# Substitutions in a nanobody modelled against a PIN-domain protein

The target is a putative nucleic-acid-binding protein with a PIN domain, from the Rhizobium/Agrobacterium group.

Target sequence: MIIFDTNVLLRASLDDDSRQSRIAQKYLAEADQIVIPLYAFCEFVWVMSRSYKLRRETVVSSVLRLTNAGNVICNEEAVEAGLAFFAEGGDFADGVIEFEGRKLGGDTFATFDKEAASIIRAKGRDCLLLDAN

Starting nanobody, numbered sequentially: QVQLQESGGGLVQPGGSLRLSCAASGSSISNYIVGWYRQVPGKERELVATIFSDGSTLFADSARGRFTISRGNAKNTVYLQMNNLKPEDTAVYYCWSYRMGSGRRETWGQGTQVTVSS

Predicted complex (target, then binder):
């Protein structure tokens, strides 16, 4: 089983006709099984949305194309949690963090980020907004 | 296995509205990610709208403010309400679903034509 780092994942998804892009796409298409860790997805989404300034729907479509690949293994529930957060305008990683925390028995997300708190509360979950002045 | 059937497409004037339906059979789609893609001949399908299992929604920039997506739980159906339609919205619209977990993860409908023309 092959583990993709974030850069390999970006080269496979951006299809920029580079040598690295063609190599990454070949491995994605032909490898028996590929593992994509949650942290790689978090970096992937951040780079695509903030560095490449891709539209949210393009980023979501790219993530779902990867998770739908028959040879890709990932934590799909955590990825969906990140995508749902991202869809509401939040940070993908915060959705993943809050999901993972709940799986470990946490029930209250603590954050300094007003937008993250708003998103979590709109989903009906407890959130402690720190430094709320 | 879930199966998806789109309906509600047709010919409409610019500025008009259509409501697309995606009826699911075989399994409940309440916990699925469900979306709408559209395709113009010779181009790849593009994401238009998505509704996540928790009810969160996402729209392409071209659709934001004009389209809404919702679930009809009692009818196992997802709706795409399209308002203020423009000629560039002309495409075949596909319902798409994604099931988490094992087995076949995505399912596509057969498509419904939307034509916006004066």
């Amino acid at each position: 089983m092959i583990i993709f780092d974030t850069n390999v994942l970006l080269r496979a998804s951006l299809d920029d006709d580079s040598r690295q892009s063609r190599i990454a796409q070949k491995y994605l298409a032909e490898a028996d099984q590929i593992v994509i860790p949650l942290y790689a997805f978090c970096e992937f989404v951040w780079v695509m949305s903030r560095s490449y300034k891709l539209r949210r729907e393009t980023v979501v479509s790219s993530v779902l194309r990867l998770t739908n690949a028959g040879n890709v293994i990932c934590n799909e529930e955590a990825v969906e949690a990140g995508l749902a957060f991202f869809a509401e305008g939040g940070d993908f990683a915060d959705g993943v963090i809050e999901f993972e925390g709940r799986k470990l028995g946490g029930d209250t997300f603590a954050t300094f980020d007003k937008e993250a708190a708003s998103i979590i509360r709109a989903k009906g979950r407890d959130c402690l907004l720190l430094d709320a002045n | 296995q879930v199966q998806l059937q789109e309906s509600g497409g047709g010919l409409v004037q610019p500025g008009g509205s259509l409501r697309l339906s995606c009826a699911a059979s075989g399994s409940s789609i309440s916990n699925y990610i469900v979306g709408w893609y559209r395709q113009v001949p010779g181009k790849e399908r593009e994401l238009v709208a998505t509704i996540f299992s928790d009810g969160s929604t996402l729209f392409a920039d071209s659709a934001r403010g004009r389209f809404t997506i919702s679930r009809g739980n009692a009818k196992n159906t997802v709706y795409l309400q399209m308002n203020n339609l423009k000629p560039e919205d002309t495409a075949v619209y596909y319902c798409w679903s994604y099931r988490m977990g094992s087995g076949r993860r995505e399912t596509w409908g057969q498509g419904t034509q939307v034509t916006v023309s004066s």

All structures and all effects of sequence changes described here are computed predictions, not measurements.

## Round 1: L58F

L58F, in CDR2, makes predicted binding much stronger and becomes the template. Both side chains lie against target R56, E57, V60 and A87, but the broader ring probably covers this helical surface more fully. Nearby, binder L47 shifts from target E57 to V60 and S61.

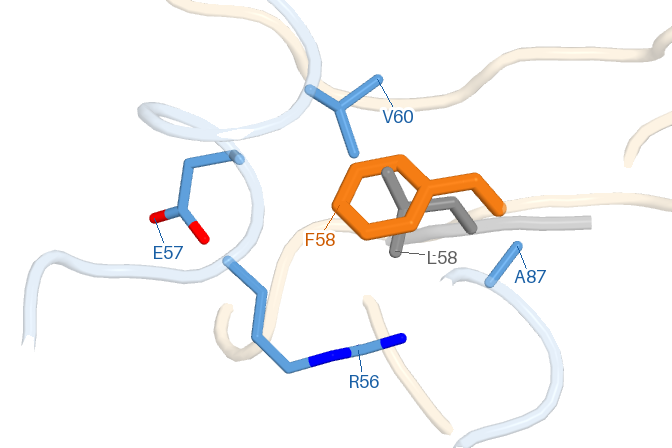
L58F beside target R56, E57, V60 and A87, with the old side chain gray, the new one orange and target residues blue. In every panel, a dashed line is a polar contact in that particular model; only those that persist from model to model count as bonds in the text.

## Round 2: S53L

With S53L in CDR2, predicted binding is much weaker. Serine hydrogen-bonds to target E80 through both backbone and side chain. Leucine has no hydroxyl to offer the carboxylate, and the variant cannot be placed reliably on the target.

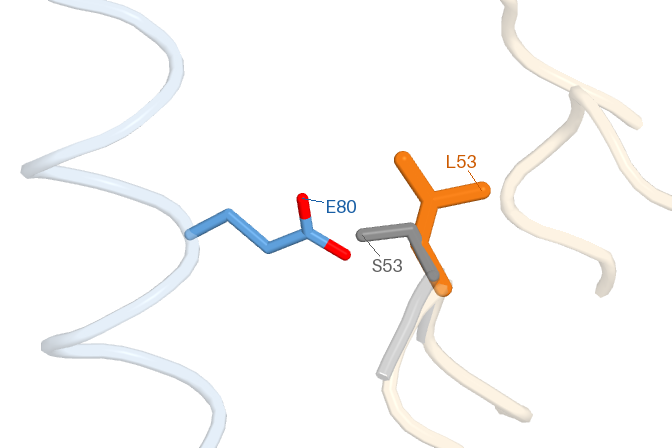
S53L beside target E80.

## Round 3: F52L

F52L, also in CDR2, greatly weakens predicted binding. Phenylalanine rests on target E80, L83 and A84, whereas leucine reaches only L83 and A84. The smaller side chain may leave this helix face poorly covered.

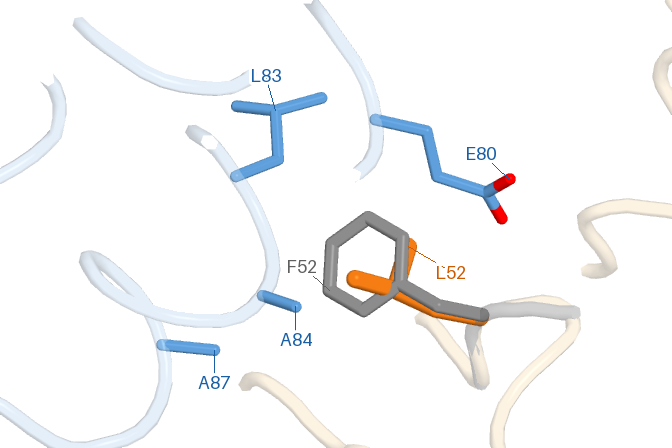
F52L with target E80, L83, A84 and A87.

## Round 4: F58I

Predicted binding falls sharply with F58I. Isoleucine keeps target R56, E57 and A87 but loses V60, and binder L47 comes away from target V60 and S61. A short, branched side chain seems a poor replacement for the ring.

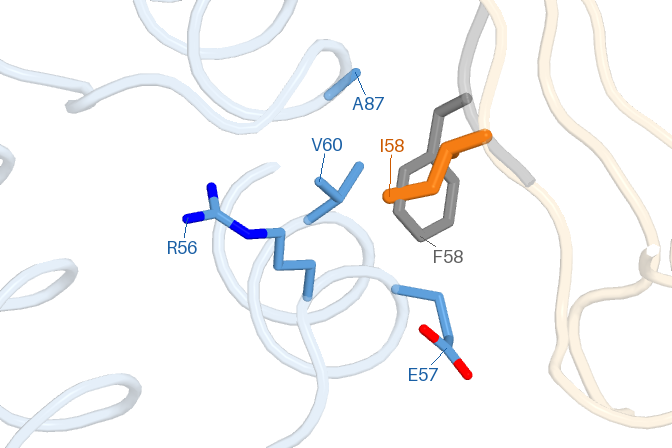
F58I with target R56, E57, V60 and A87.

## Round 5: R104F

R104F, in CDR3, gives weaker predicted binding. Arginine donates a hydrogen bond to the backbone of target V72 and lies against E76. Phenylalanine cannot make that bond and finds no lasting contact. Binder R105 gains a salt bridge to target E76, apparently without making up the loss.

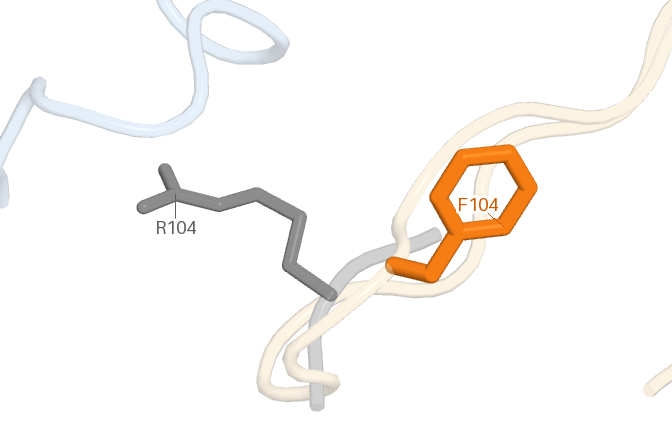
R104F, with the old binder overlaid on the new pose and no target residue close enough to draw.

## Round 6: I33W

I33W, in CDR1, strengthens predicted binding and joins L58F in the template. Isoleucine only packs against target E80, while tryptophan also hydrogen-bonds to it and reaches L64. The indole, a large nonpolar surface bearing an NH donor, plausibly suits this mixed patch. Elsewhere, binder Y37 and F59 gain hydrogen bonds to target S61 and R56, respectively, although binder D54 loses its salt bridge to target K123.

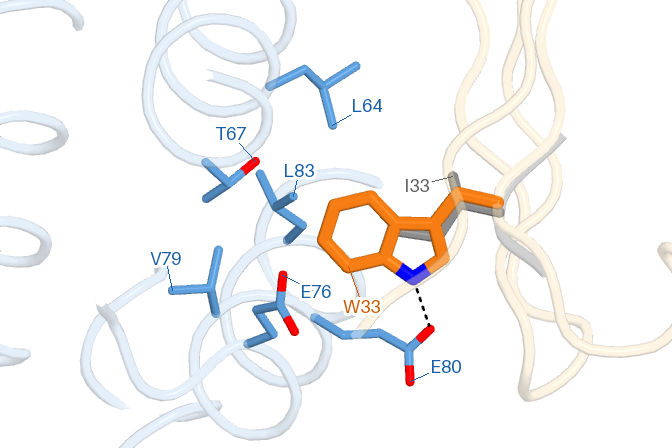
I33W among target L64, T67, E76, V79, E80 and L83.

## Round 7: F58Y

F58Y leaves predicted binding much weaker. The template's ring sits against target R56, E57, V60 and A87, but the tyrosine variant has no dependable pose. The added hydroxyl may lack room or a polar partner.

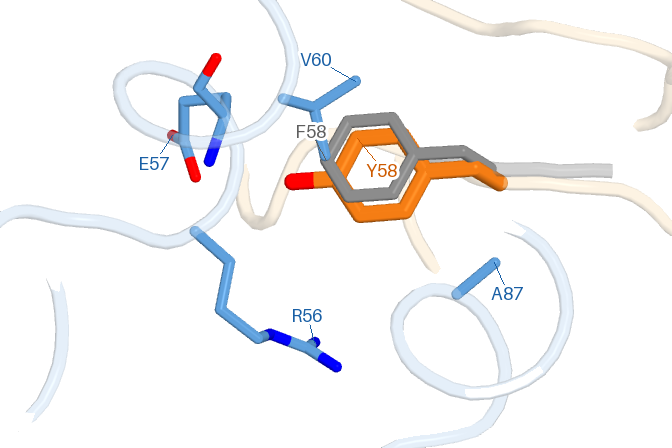
F58Y with target R56, E57, V60 and A87.

## Round 8: S53N

Under S53N, predicted binding drops steeply. The backbone hydrogen bond to target E80 survives, but the side-chain bond does not. Polarity alone appears insufficient, perhaps because the longer amide cannot take the position of serine's hydroxyl.

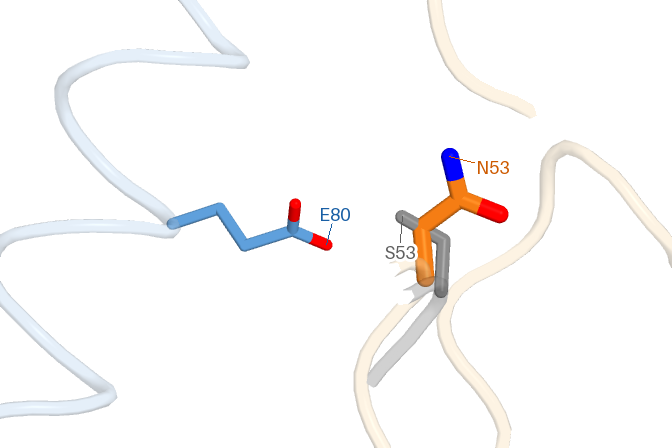
S53N next to target E80.

## Round 9: F52R

Predicted binding is far weaker with F52R. Phenylalanine now packs against target E80 and L83, and arginine yields no trustworthy pose. Although E80 is acidic, the site seems to need the ring's nonpolar surface more than a complementary charge.

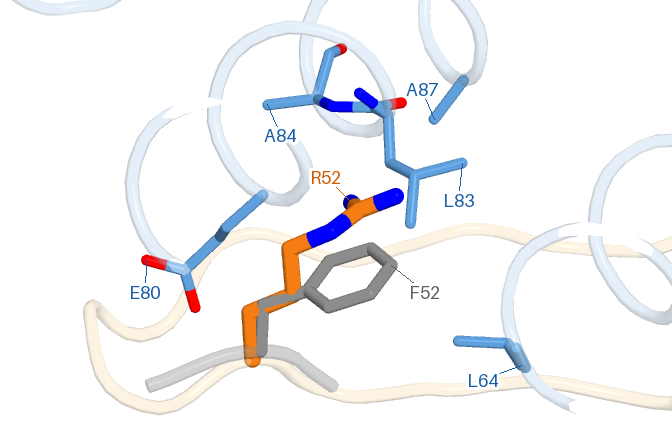
F52R overlaid on the earlier design's pose, with target L64, E80, L83, A84 and A87.

## Round 10: F58I

On the template containing W33, F58I again weakens predicted binding greatly. Isoleucine retains target V60 and A87 but gives up R56 and E57, and the hydrogen bonds from binder Y37 and F59 disappear. The losses differ from those in round 4, yet both suggest that isoleucine cannot span the site.

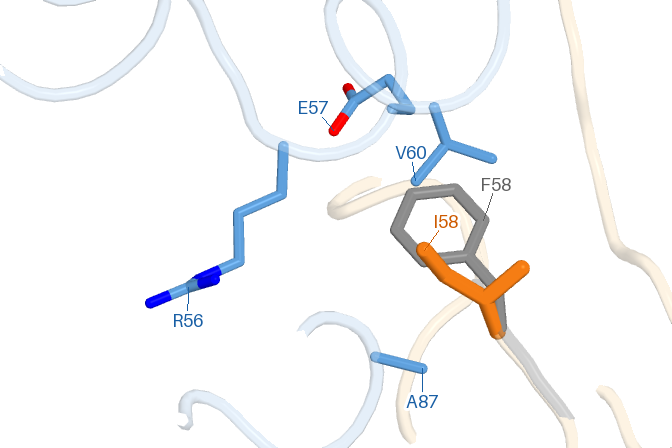
F58I against target R56, E57, V60 and A87.

## Round 11: F52L

Repeating F52L on the current template gives much weaker predicted binding. Leucine keeps target E80 and L83 and adds A84, while binder F59 loses its backbone bond to target R56. The local contacts do not account for so large a drop.

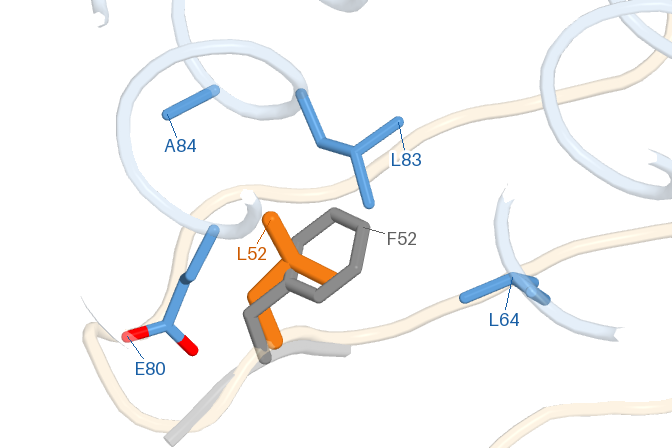
F52L with target L64, E80, L83 and A84.

## Round 12: R104K

R104K makes predicted binding much stronger and is carried into the template. Since W33 was added, arginine has had no persistent target contact. Lysine forms a salt bridge with target E76 and hydrogen-bonds to the backbone of T67, A69 and V72, where a helix gives way to a loop. Both residues are positive, so the gain probably reflects shape: a compact ammonium group can nestle among carbonyl oxygens more easily than a broad, flat guanidinium.

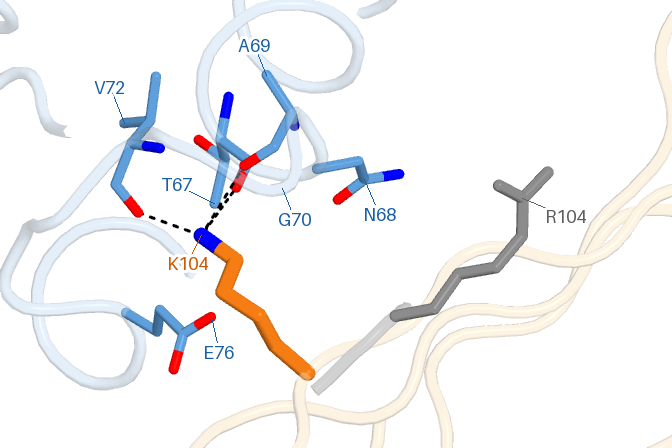
R104K, with the old binder overlaid on the new pose, beside target T67, N68, A69, G70, V72 and E76.

## Round 13: K104Y

K104Y produces a large fall in predicted binding. Tyrosine merely grazes target N68, and lysine's salt bridge and hydrogen bonds are all lost. As with phenylalanine, a neutral ring seems unsuited to this oxygen-rich site.

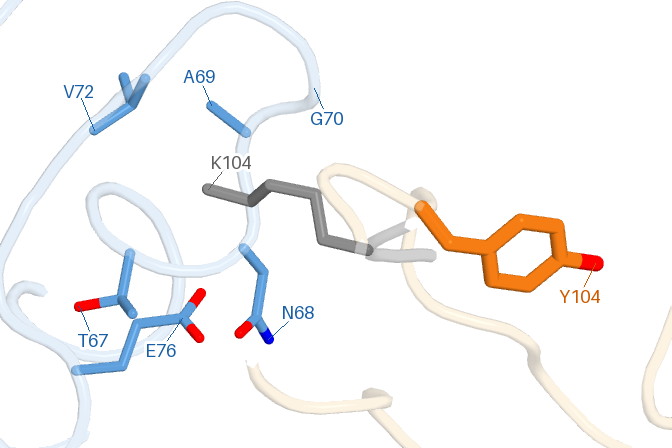
K104Y with target T67, N68, A69, G70, V72 and E76.

## Round 14: S56T

Predicted binding weakens with S56T in CDR2. Serine makes only glancing contact with target A84 and K123, whereas threonine packs against A84 and hydrogen-bonds to K123. However, binder Y37 loses its hold on target S61, so the local gain may come at the cost of fit elsewhere.

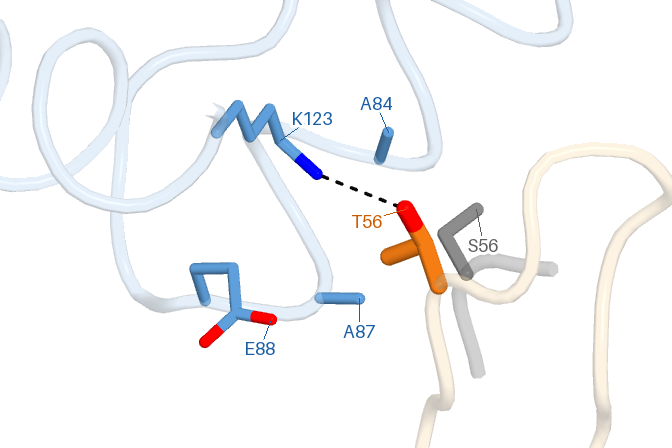
S56T near target A84, A87, E88 and K123.

## Round 15: F58L

F58L restores the starting residue, and predicted binding is much weaker. Leucine touches target V60 and A87 but no longer R56 or E57, and binder Y37 separates from target S61. The ring evidently still matters with W33 and K104 present.

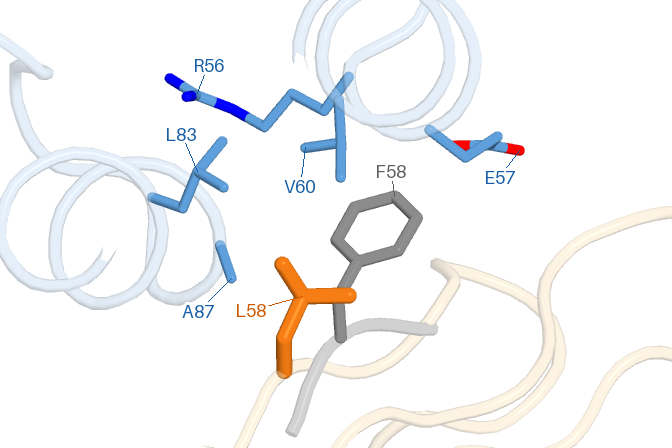
F58L with target R56, E57, V60, L83 and A87.

## Round 16: F58Y

With K104 in the template, F58Y still weakens predicted binding severely. Phenylalanine's packing on target R56, E57, V60 and A87 again gives way to an uncertain pose, consistent with a site that does not accommodate the hydroxyl.

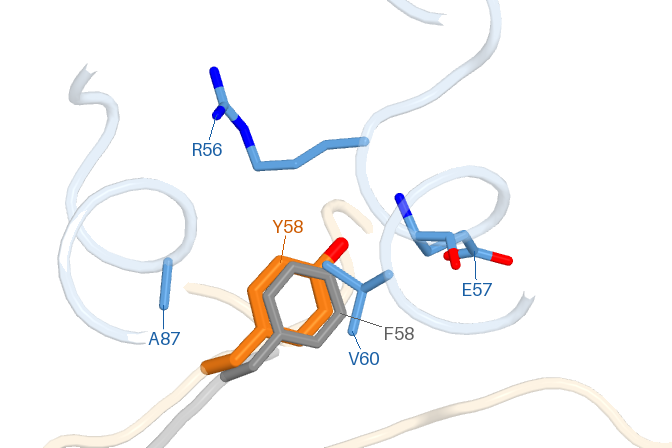
F58Y beside target R56, E57, V60 and A87.

## Round 17: S53N

Retested on this template, S53N gives weaker predicted binding, though by less than in round 8. Asparagine again keeps only the backbone hydrogen bond to target E80, which supports a specific role for serine's hydroxyl.

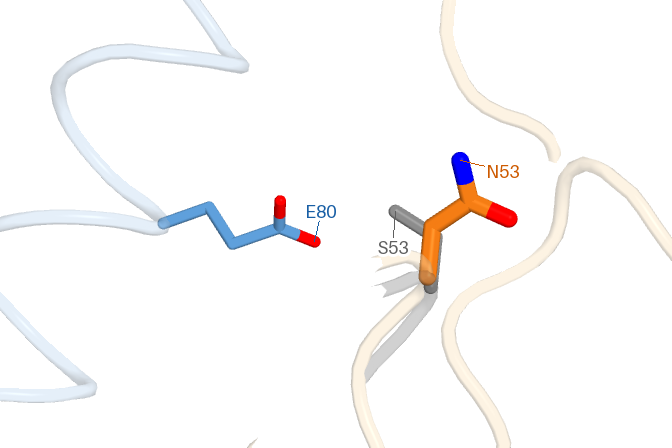
S53N and target E80.

## Round 18: F59N

F59N, in CDR2, lowers predicted binding. Phenylalanine hydrogen-bonds to target R56 through its backbone, while asparagine scarcely reaches that residue. Binder Y37 also loses target S61, and binder E46 approaches the like-charged target E57. Because the lost bond at position 59 is a backbone one, the ring may act indirectly by positioning the chain.

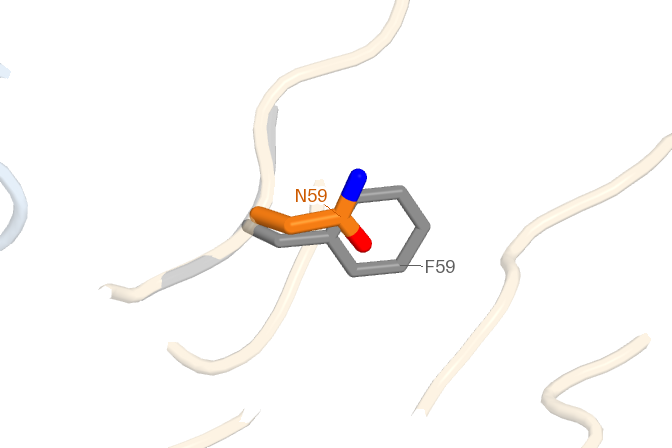
F59N, with no target residue near enough to draw.

## Final design

The best design is I33W+L58F+R104K, with much stronger predicted binding than the starting nanobody and a confidently modelled interface.

Final sequence: QVQLQESGGGLVQPGGSLRLSCAASGSSISNYWVGWYRQVPGKERELVATIFSDGSTFFADSARGRFTISRGNAKNTVYLQMNNLKPEDTAVYYCWSYRMGSGKRETWGQGTQVTVSS

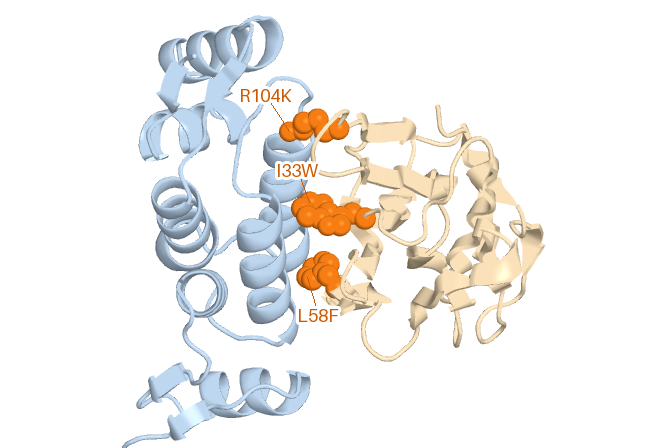
The final complex, with the target pale blue, the binder pale orange and the side chains of I33W, L58F and R104K as orange spheres.

## What the predictions favor

The predictions favor aromatic side chains against the target's helices. Binder F58 covers target R56, E57, V60 and A87, and binder F52 covers target E80 and L83. Binder W33 packs against target L64, T67 and E80 while hydrogen-bonding to E80.

At the polar sites, the size and shape of the donor appear decisive. Serine is preferred at binder position 53, facing target E80. Lysine is preferred at binder position 104, where it meets target E76 and the backbone of T67, A69 and V72. Binder Y37, L47, W96, Y98, M100, G101 and E106 also contact the target, but their preferences are untested.

The modelled outcomes argue against leucine, isoleucine or tyrosine at binder position 58, leucine or arginine at 52, leucine or asparagine at 53, and aromatic rings at 104. They also favor keeping binder S56 over threonine and F59 over asparagine. Added local contacts do not ensure stronger predicted binding, so each substitution is best judged across the whole interface.